# Mutating a helical minibinder against ribosomal protein uL23

A phenylalanine sits one residue from the end of the large ribosomal subunit protein uL23 of Rhodopirellula baltica, forming an aromatic tail with the phenylalanine that follows it. That tail and the neighbouring helices, strands and loops made up the target site for a 91-residue minibinder. All structures and outcomes here were computed, not measured.

Target sequence: MSAIQPPKPVERKIELEPHQILLKPLVTEKGVHRATRNNQYAFQIHRDATKLDVKKAVEHLFDVKVLKVRTQTRKGKARRFKYKIGRTSDWKKAIVSLHEDHRIDFF

Starting binder: SERERRIMLWLFLLRLLLEMLREMVRAGYSSEEAVEFRRKFSRVFRKYGIKDAEEFFEVMEKLLREMGMEDLFEKVEEFKEEFKEFEKALQ

Modelled complex:
Amino acid sequence: MSAIQPPKPVERKIELEPHQILLKPLVTEKGVHRATRNNQYAFQIHRDATKLDVKKAVEHLFDVKVLKVRTQTRKGKARRFKYKIGRTSDWKKAIVSLHEDHRIDFF
Amino acid sequence: SERERRIMLWLFLLRLLLEMLREMVRAGYSSEEAVEFRRKFSRVFRKYGIKDAEEFFEVMEKLLREMGMEDLFEKVEEFKEEFKEFEKALQ
Repeated sequence: MSAIQPPKPVERKIELEPHQILLKPLVTEKGVHRATRNNQYAFQIHRDATKLDVKKAVEHLFDVKVLKVRTQTRKGKARRFKYKIGRTSDWKKAIVSLHEDHRIDFF
Repeated sequence: SERERRIMLWLFLLRLLLEMLREMVRAGYSSEEAVEFRRKFSRVFRKYGIKDAEEFFEVMEKLLREMGMEDLFEKVEEFKEEFKEFEKALQ
């Protein structure tokens, strides 16, 4: 068992479950517009989730074909509504584009 | 518009559905059981439709009972309250 190989340089969380990856859909006018016009769905996702993690989670949970995933890390911002004045935590967003013949059923 | 409002309500209910999956795992159910619940829920929608939030919650409770997850009924009541607040804010 001497097939010594260099260790893989990447250190990652590898086994995220679908419920850990997709946190919530973004319910905003912009999110509604994406879903209605572009077959694109925006989600808040786990900070350590990769594009592949998101693709797998969406395909598994919603039984759809995902063409593309874009991710963004968003900085926390001051919130005026029900929160005290201050900075919310940073969060990660994914925009998921589906095959034109597939839609996420709204249940 | 009416269409946009309806879509916002349904996206909010989708959020509650995803939250239930996380609550199932937190309560000790497996990830596969949570996925099964979600797929059964989608099957009901495809076959019969779900016309409003009342029906959404009725189906959720029915499926929880069928799967032996009655300990999560209290979470459904919390979701109903969250929905009422969201619906008021939307008008």

In the starting model, binder helix 1 ran from target Val32 past Pro25 to His19, with its Trp10 against the tail residues Phe106 and Phe107. Binder helix 2 covered target His60, Leu61 and Phe62.

## R38S

With R38S, the binder's affinity was predicted to rise sharply. On binder helix 2, Arg38 had leaned on target Leu61 and Phe62. Serine stayed against Leu61 and hydrogen-bonded to its backbone, while binder Trp10 gained contact with target Tyr41 and a hydrogen bond to the Ile104 backbone. The smaller side chain probably let the helices seat more closely. The mutation was carried forward.

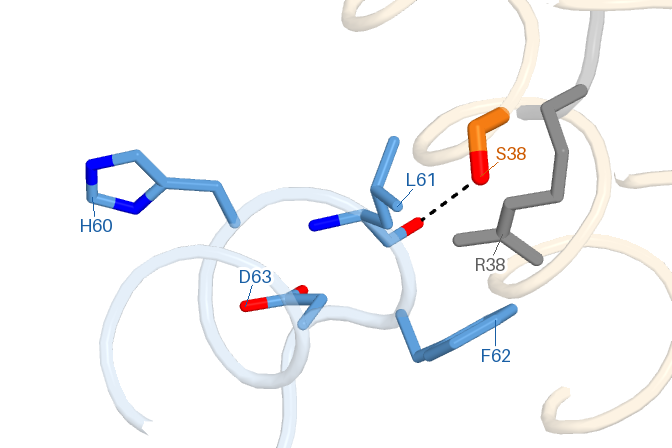
R38S beside target His60, Leu61, Phe62 and Asp63, with the old side chain gray, the new one orange and the target blue. Throughout, dashed lines are the polar contacts of just the one model drawn; only those that persist from model to model count as bonds in the text.

## L14Q and F45Y

Versus the best design so far, the L14Q and F45Y candidate was modelled as a far weaker binder. Leu14, on binder helix 1, had nestled among target Pro25, Phe43, Phe62 and Ile104, whereas glutamine only grazed Pro25 and Phe62. On helix 2, tyrosine loosened the binder's contact with target Phe106. A polar amide suits such a greasy patch poorly, though either mutation could have contributed.

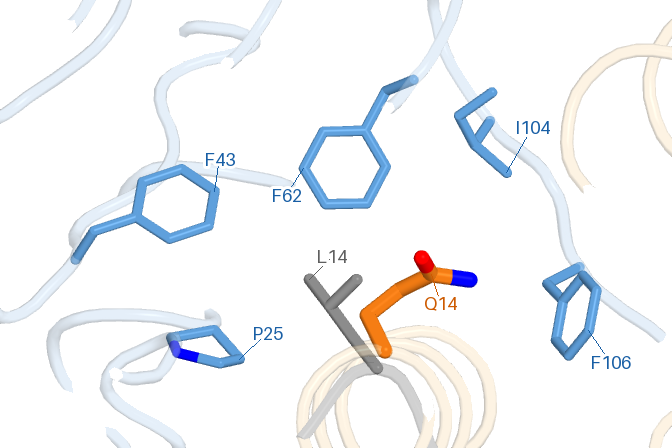
L14Q among target Pro25, Phe43, Phe62, Ile104 and Phe106.

## I50W

When I50W was evaluated, its predicted binding came out about level with the best design so far. Ile50, in a binder loop, had touched target Phe106 and shared a backbone hydrogen bond with it. Tryptophan kept the packing but bonded to the target Asp105 backbone instead, apparently an even trade. Isoleucine stayed.

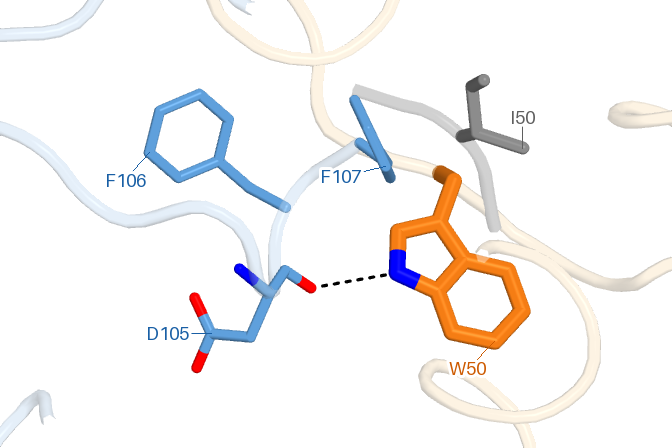
I50W near target Asp105, Phe106 and Phe107.

## V25S

Carrying V25S, the binder was expected to bind less readily. Val25, late in binder helix 1, had rested on target His19, and serine replaced that packing with a hydrogen bond. Since water competes for such bonds, nonpolar cover for the ring may have been worth more.

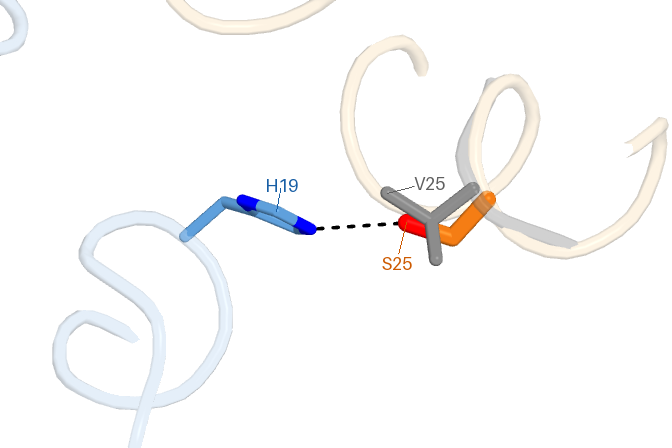
V25S beside target His19.

## E4L

Next came E4L, which tended to leave computed binding alone. Glu4, early in binder helix 1, had touched target Val32, while leucine found no lasting partner. That contact seemed to matter little, and the mutation was not kept.

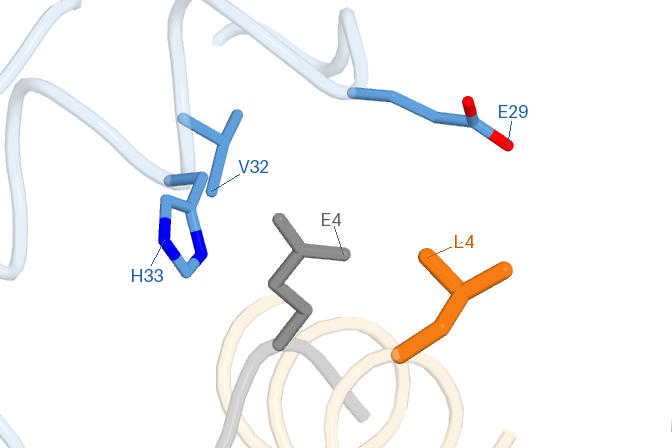
E4L near target Glu29, Val32 and His33.

## R39H

With R39H, predicted affinity fell. From binder helix 2, Arg39 had hydrogen-bonded to the backbone of target Glu59 and His60 and formed a salt bridge with Asp63. Histidine kept the main-chain bond to target Leu61 and still touched Asp63, but lost the side-chain bonds. It was presumably too short and too weakly charged to serve both the acid and the carbonyls at the end of the target helix.

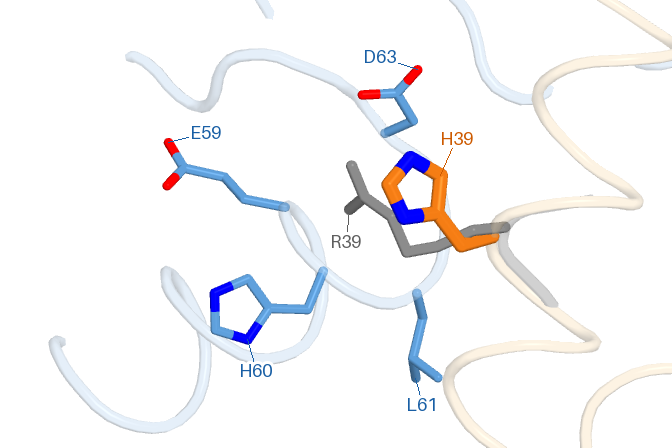
R39H beside target Glu59, His60, Leu61 and Asp63.

## S38Q and R43E

Against the best design so far, the S38Q and R43E candidate was predicted to be much weaker. Both mutations lay on binder helix 2. Glutamine preserved serine's contacts with target Leu61, but binder Leu21 lost its own. Glutamate removed the salt bridge from binder Arg43 to target Asp63. Added bulk and a reversed charge were both plausible causes.

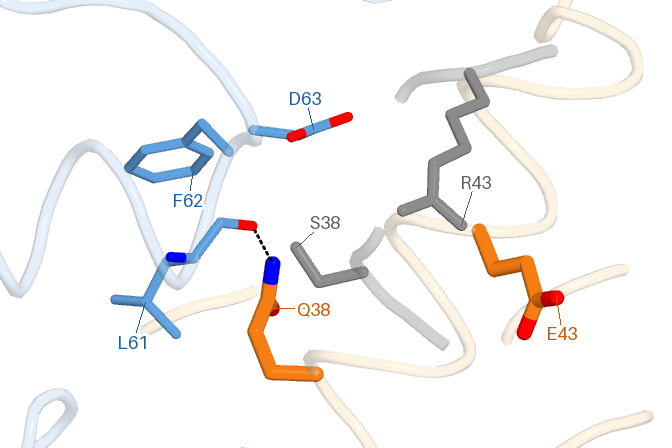
S38Q and R43E near target Leu61, Phe62 and Asp63.

## F41Y

Once modelled, F41Y finished roughly even with the best design so far. Phe41, on binder helix 2, had touched target Phe106, and the more polar tyrosine made no consistent contact. Other binder residues around that ring may have covered the loss. Phenylalanine was retained.

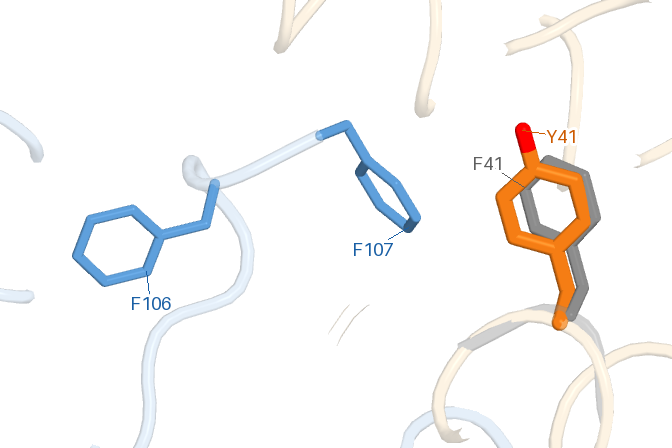
F41Y near target Phe106 and Phe107.

## R3E and I7Y

Given R3E and I7Y, the binder was predicted to engage the target more readily. Near the start of binder helix 1, position 3 shifted its contact from target Thr36 to Val32. Ile7 had reached only target Val32, but tyrosine spread across Gly31, Val32 and Ala35. Small residues leave a shallow surface that suits a flat ring, although neither mutation was tried alone. Both were carried forward with R38S.

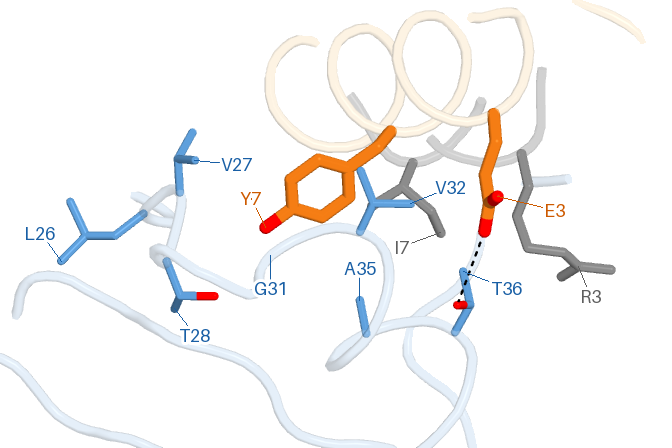
I7Y and R3E near target Gly31, Val32, Ala35 and Thr36.

## L9I and R43K

The next pair, L9I and R43K, left modelled binding about where it was. On binder helix 1, isoleucine touched target Phe107 as leucine had. Lysine gave up arginine's salt bridge to target Asp63, suggesting that this bridge was dispensable. Neither mutation was kept.

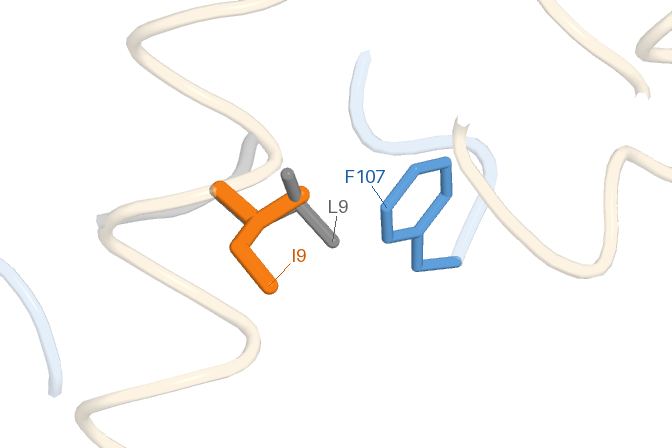
L9I beside target Phe107.

## L13V

With L13V, expected affinity held steady. Leu13, on binder helix 1, had spanned target Phe106 and Phe107, and the shorter valine reached only Phe107. The tail apparently tolerated a little less cover, but leucine stayed.

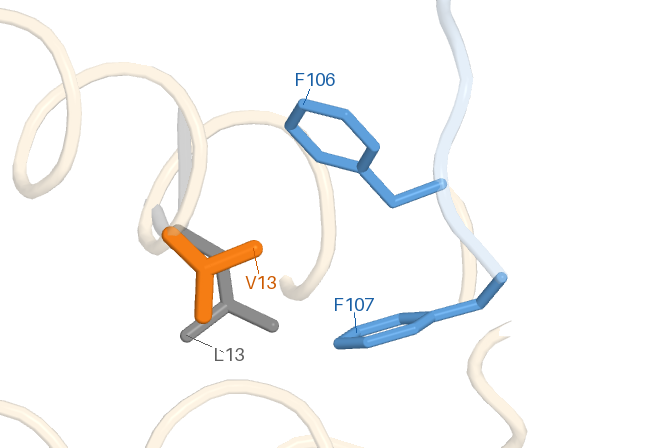
L13V beside target Phe106 and Phe107.

## I50L

Compared with the best design so far, I50L gave about as good a binder in the prediction. Leucine preserved both the loop's packing on target Phe106 and its backbone hydrogen bond, as might be expected of an isomer. It was not adopted.

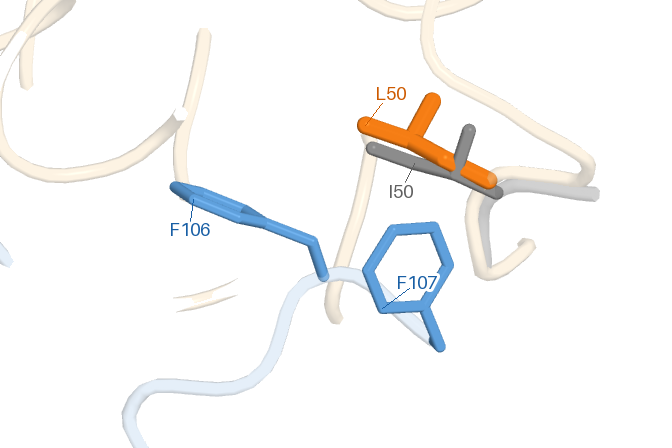
I50L near target Phe106 and Phe107.

## L18A

When L18A was modelled, it came out far behind the best design so far. Leu18, midway along binder helix 1, had sat against target Leu22, Lys24 and Phe43. With alanine, the binder could not be placed reliably, so its new contacts were unknown. The truncation probably emptied an important hydrophobic space.

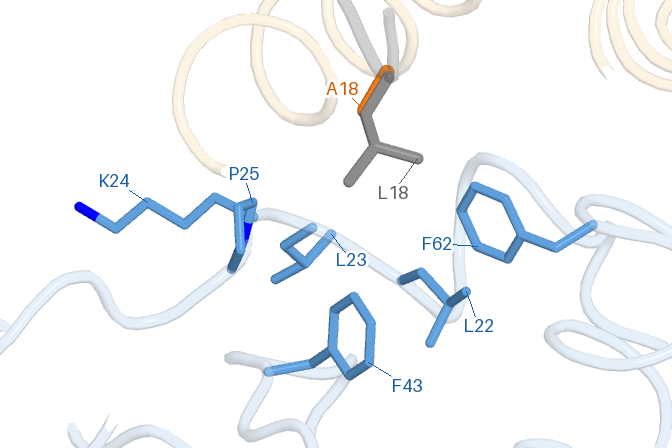
L18A among target Leu22, Leu23, Lys24, Pro25, Phe43 and Phe62.

## R6Y and S38Y

Bearing R6Y and S38Y, the binder was expected to bind far less readily. On helix 1, Tyr6 kept arginine's contact with target Phe107 and added hydrogen bonds to that residue's backbone and to Asp105. Binder Tyr38 touched target Leu61 and Phe62 but lacked serine's hydrogen bond, and binder Leu18 came away from target Leu22 and Phe43. A large ring at position 38 may have propped the interface open, though its effect was not isolated.

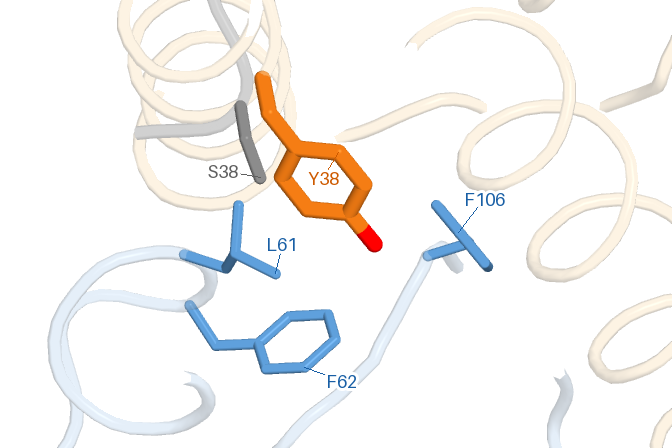
S38Y near target Leu61, Phe62 and Phe106.

## R43K and F56A

Then came R43K and F56A, which together worsened predicted binding. Lysine again lost the bridge to target Asp63, and binder Arg46 lost its bonds to that residue too. On binder helix 3, alanine could not reach target Phe106 as Phe56 had. Because R43K had been tolerated alongside L9I, the missing ring was the likelier cause.

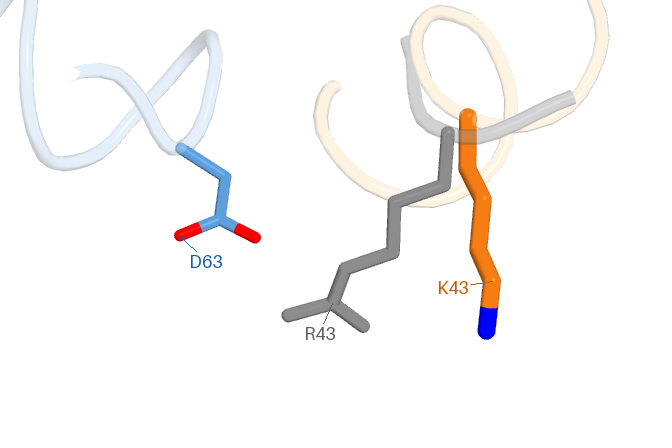
R43K near target Asp63.

## W10F and F45A

With W10F and F45A, computed affinity rose. Binder Phe10 kept tryptophan's packing on target Tyr41, Ile104, Asp105 and Phe106, but gave up Phe107 and the hydrogen bond to the Ile104 backbone. Binder Ala45 still touched target Phe106. The contacts did not explain the gain, although smaller side chains might have eased crowding around the tail. Both mutations were carried forward.

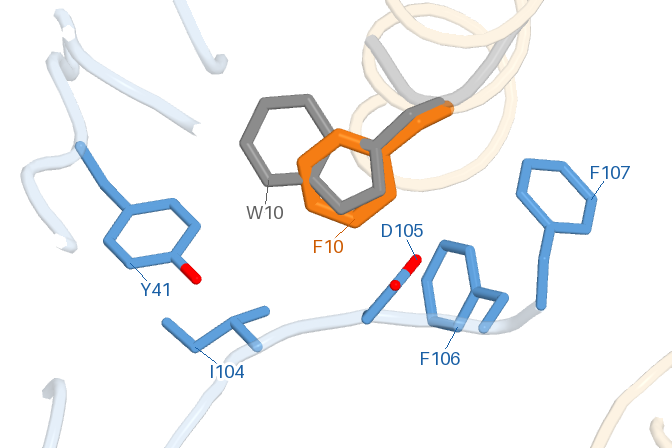
W10F among target Tyr41, Ile104, Asp105, Phe106 and Phe107.

## I50V

Versus the best design so far, the I50V candidate was predicted to bind about equally well. Valine retained the binder loop's packing and backbone bond with target Phe106, suggesting that the size of this hydrophobic side chain mattered little. Isoleucine again stayed.

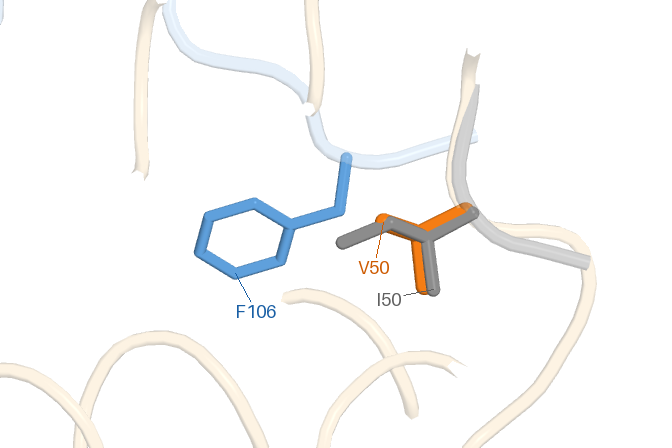
I50V beside target Phe106.

## V25L and V35F

Modelled together, V25L and V35F trailed the best design so far by a wide margin. Binder Leu25 still lay on target His19. On helix 2, Val35 had touched target Pro18 and His60, and phenylalanine also reached His19 and Leu61. Meanwhile, binder Arg22 left target His19, and hydrogen bonds disappeared from binder Ser31 to target Glu17 and from binder Arg39 to the target Glu59 backbone. The combined bulk probably overfilled this corner.

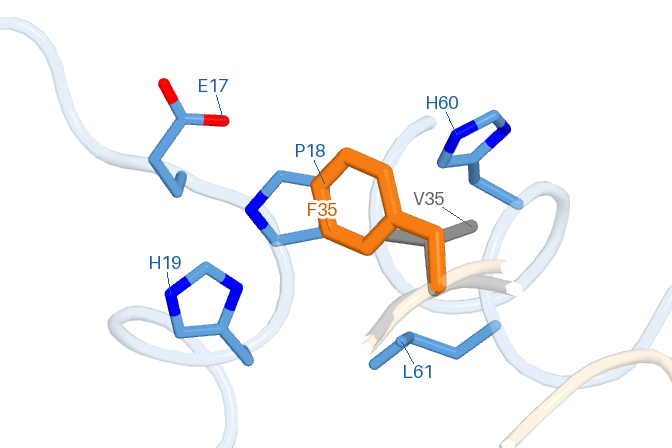
V35F near target Glu17, Pro18, His19, His60 and Leu61.

## R15I and V25L

Carrying R15I and V25L, the binder was predicted to bind less readily. Arg15, on binder helix 1, had lain along target Lys24 and Pro25, whereas isoleucine reached only Pro25. Binder Leu25 stayed on target His19, but binder Leu18 lost target Leu22 and Phe43, and binder Arg22 lost its bond to the Leu22 backbone. Helix 1 may have shifted in response to either mutation.

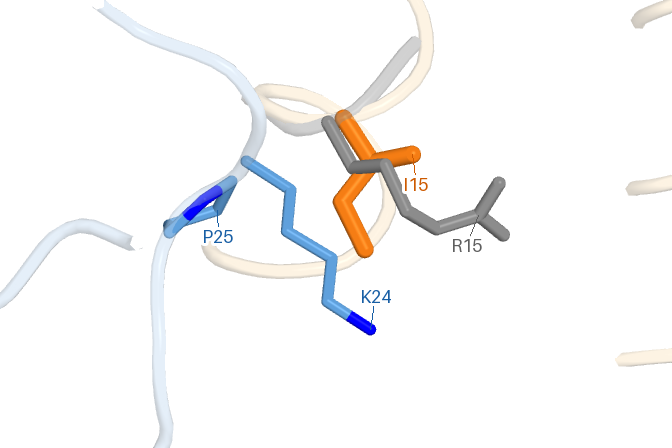
R15I beside target Lys24 and Pro25.

## The resulting design

The best design overall carried R3E, I7Y, W10F, R38S and F45A, and was predicted to bind far better than the start, with a confidently modelled interface.

Final binder: SEEERRYMLFLFLLRLLLEMLREMVRAGYSSEEAVEFSRKFSRVARKYGIKDAEEFFEVMEKLLREMGMEDLFEKVEEFKEEFKEFEKALQ

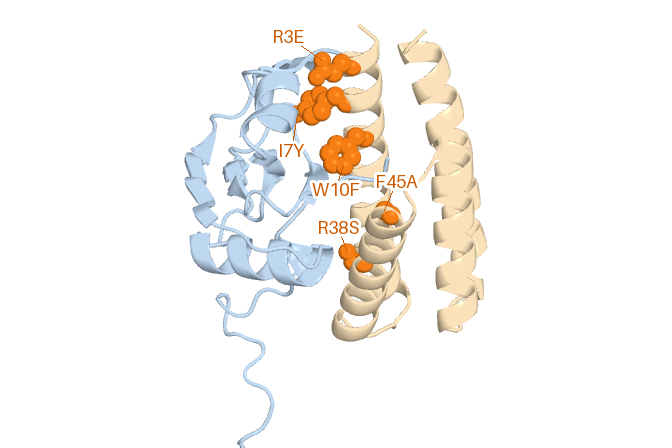
The final complex, with the target pale blue, the binder pale orange and the side chains that differ from the start as orange spheres.

## What this target wants from a binder

The predictions favored a hydrophobic core on binder helix 1, with Leu18, and probably Leu14, filling the surface around target Phe43. Towards the ends of that helix, they favored valine over serine against target His19, and binder Tyr7, together with Glu3, around target Val32. On helix 2 they favored a small serine at position 38, bonded to the target Leu61 backbone, and arginine at 39, reaching the target's backbone carbonyls and Asp63.

Around target Phe106, the preferred binder combined Phe10 with Ala45 and retained Phe56, while positions 13, 41 and 50 tolerated the hydrophobic or aromatic replacements tried. The clearest things to avoid were truncating binder Leu18, making Val25 polar and giving up the side-chain bonds of Arg39. Paired mutations also cautioned against a polar residue at binder position 14, bulk at 38 and crowding at 25 and 35.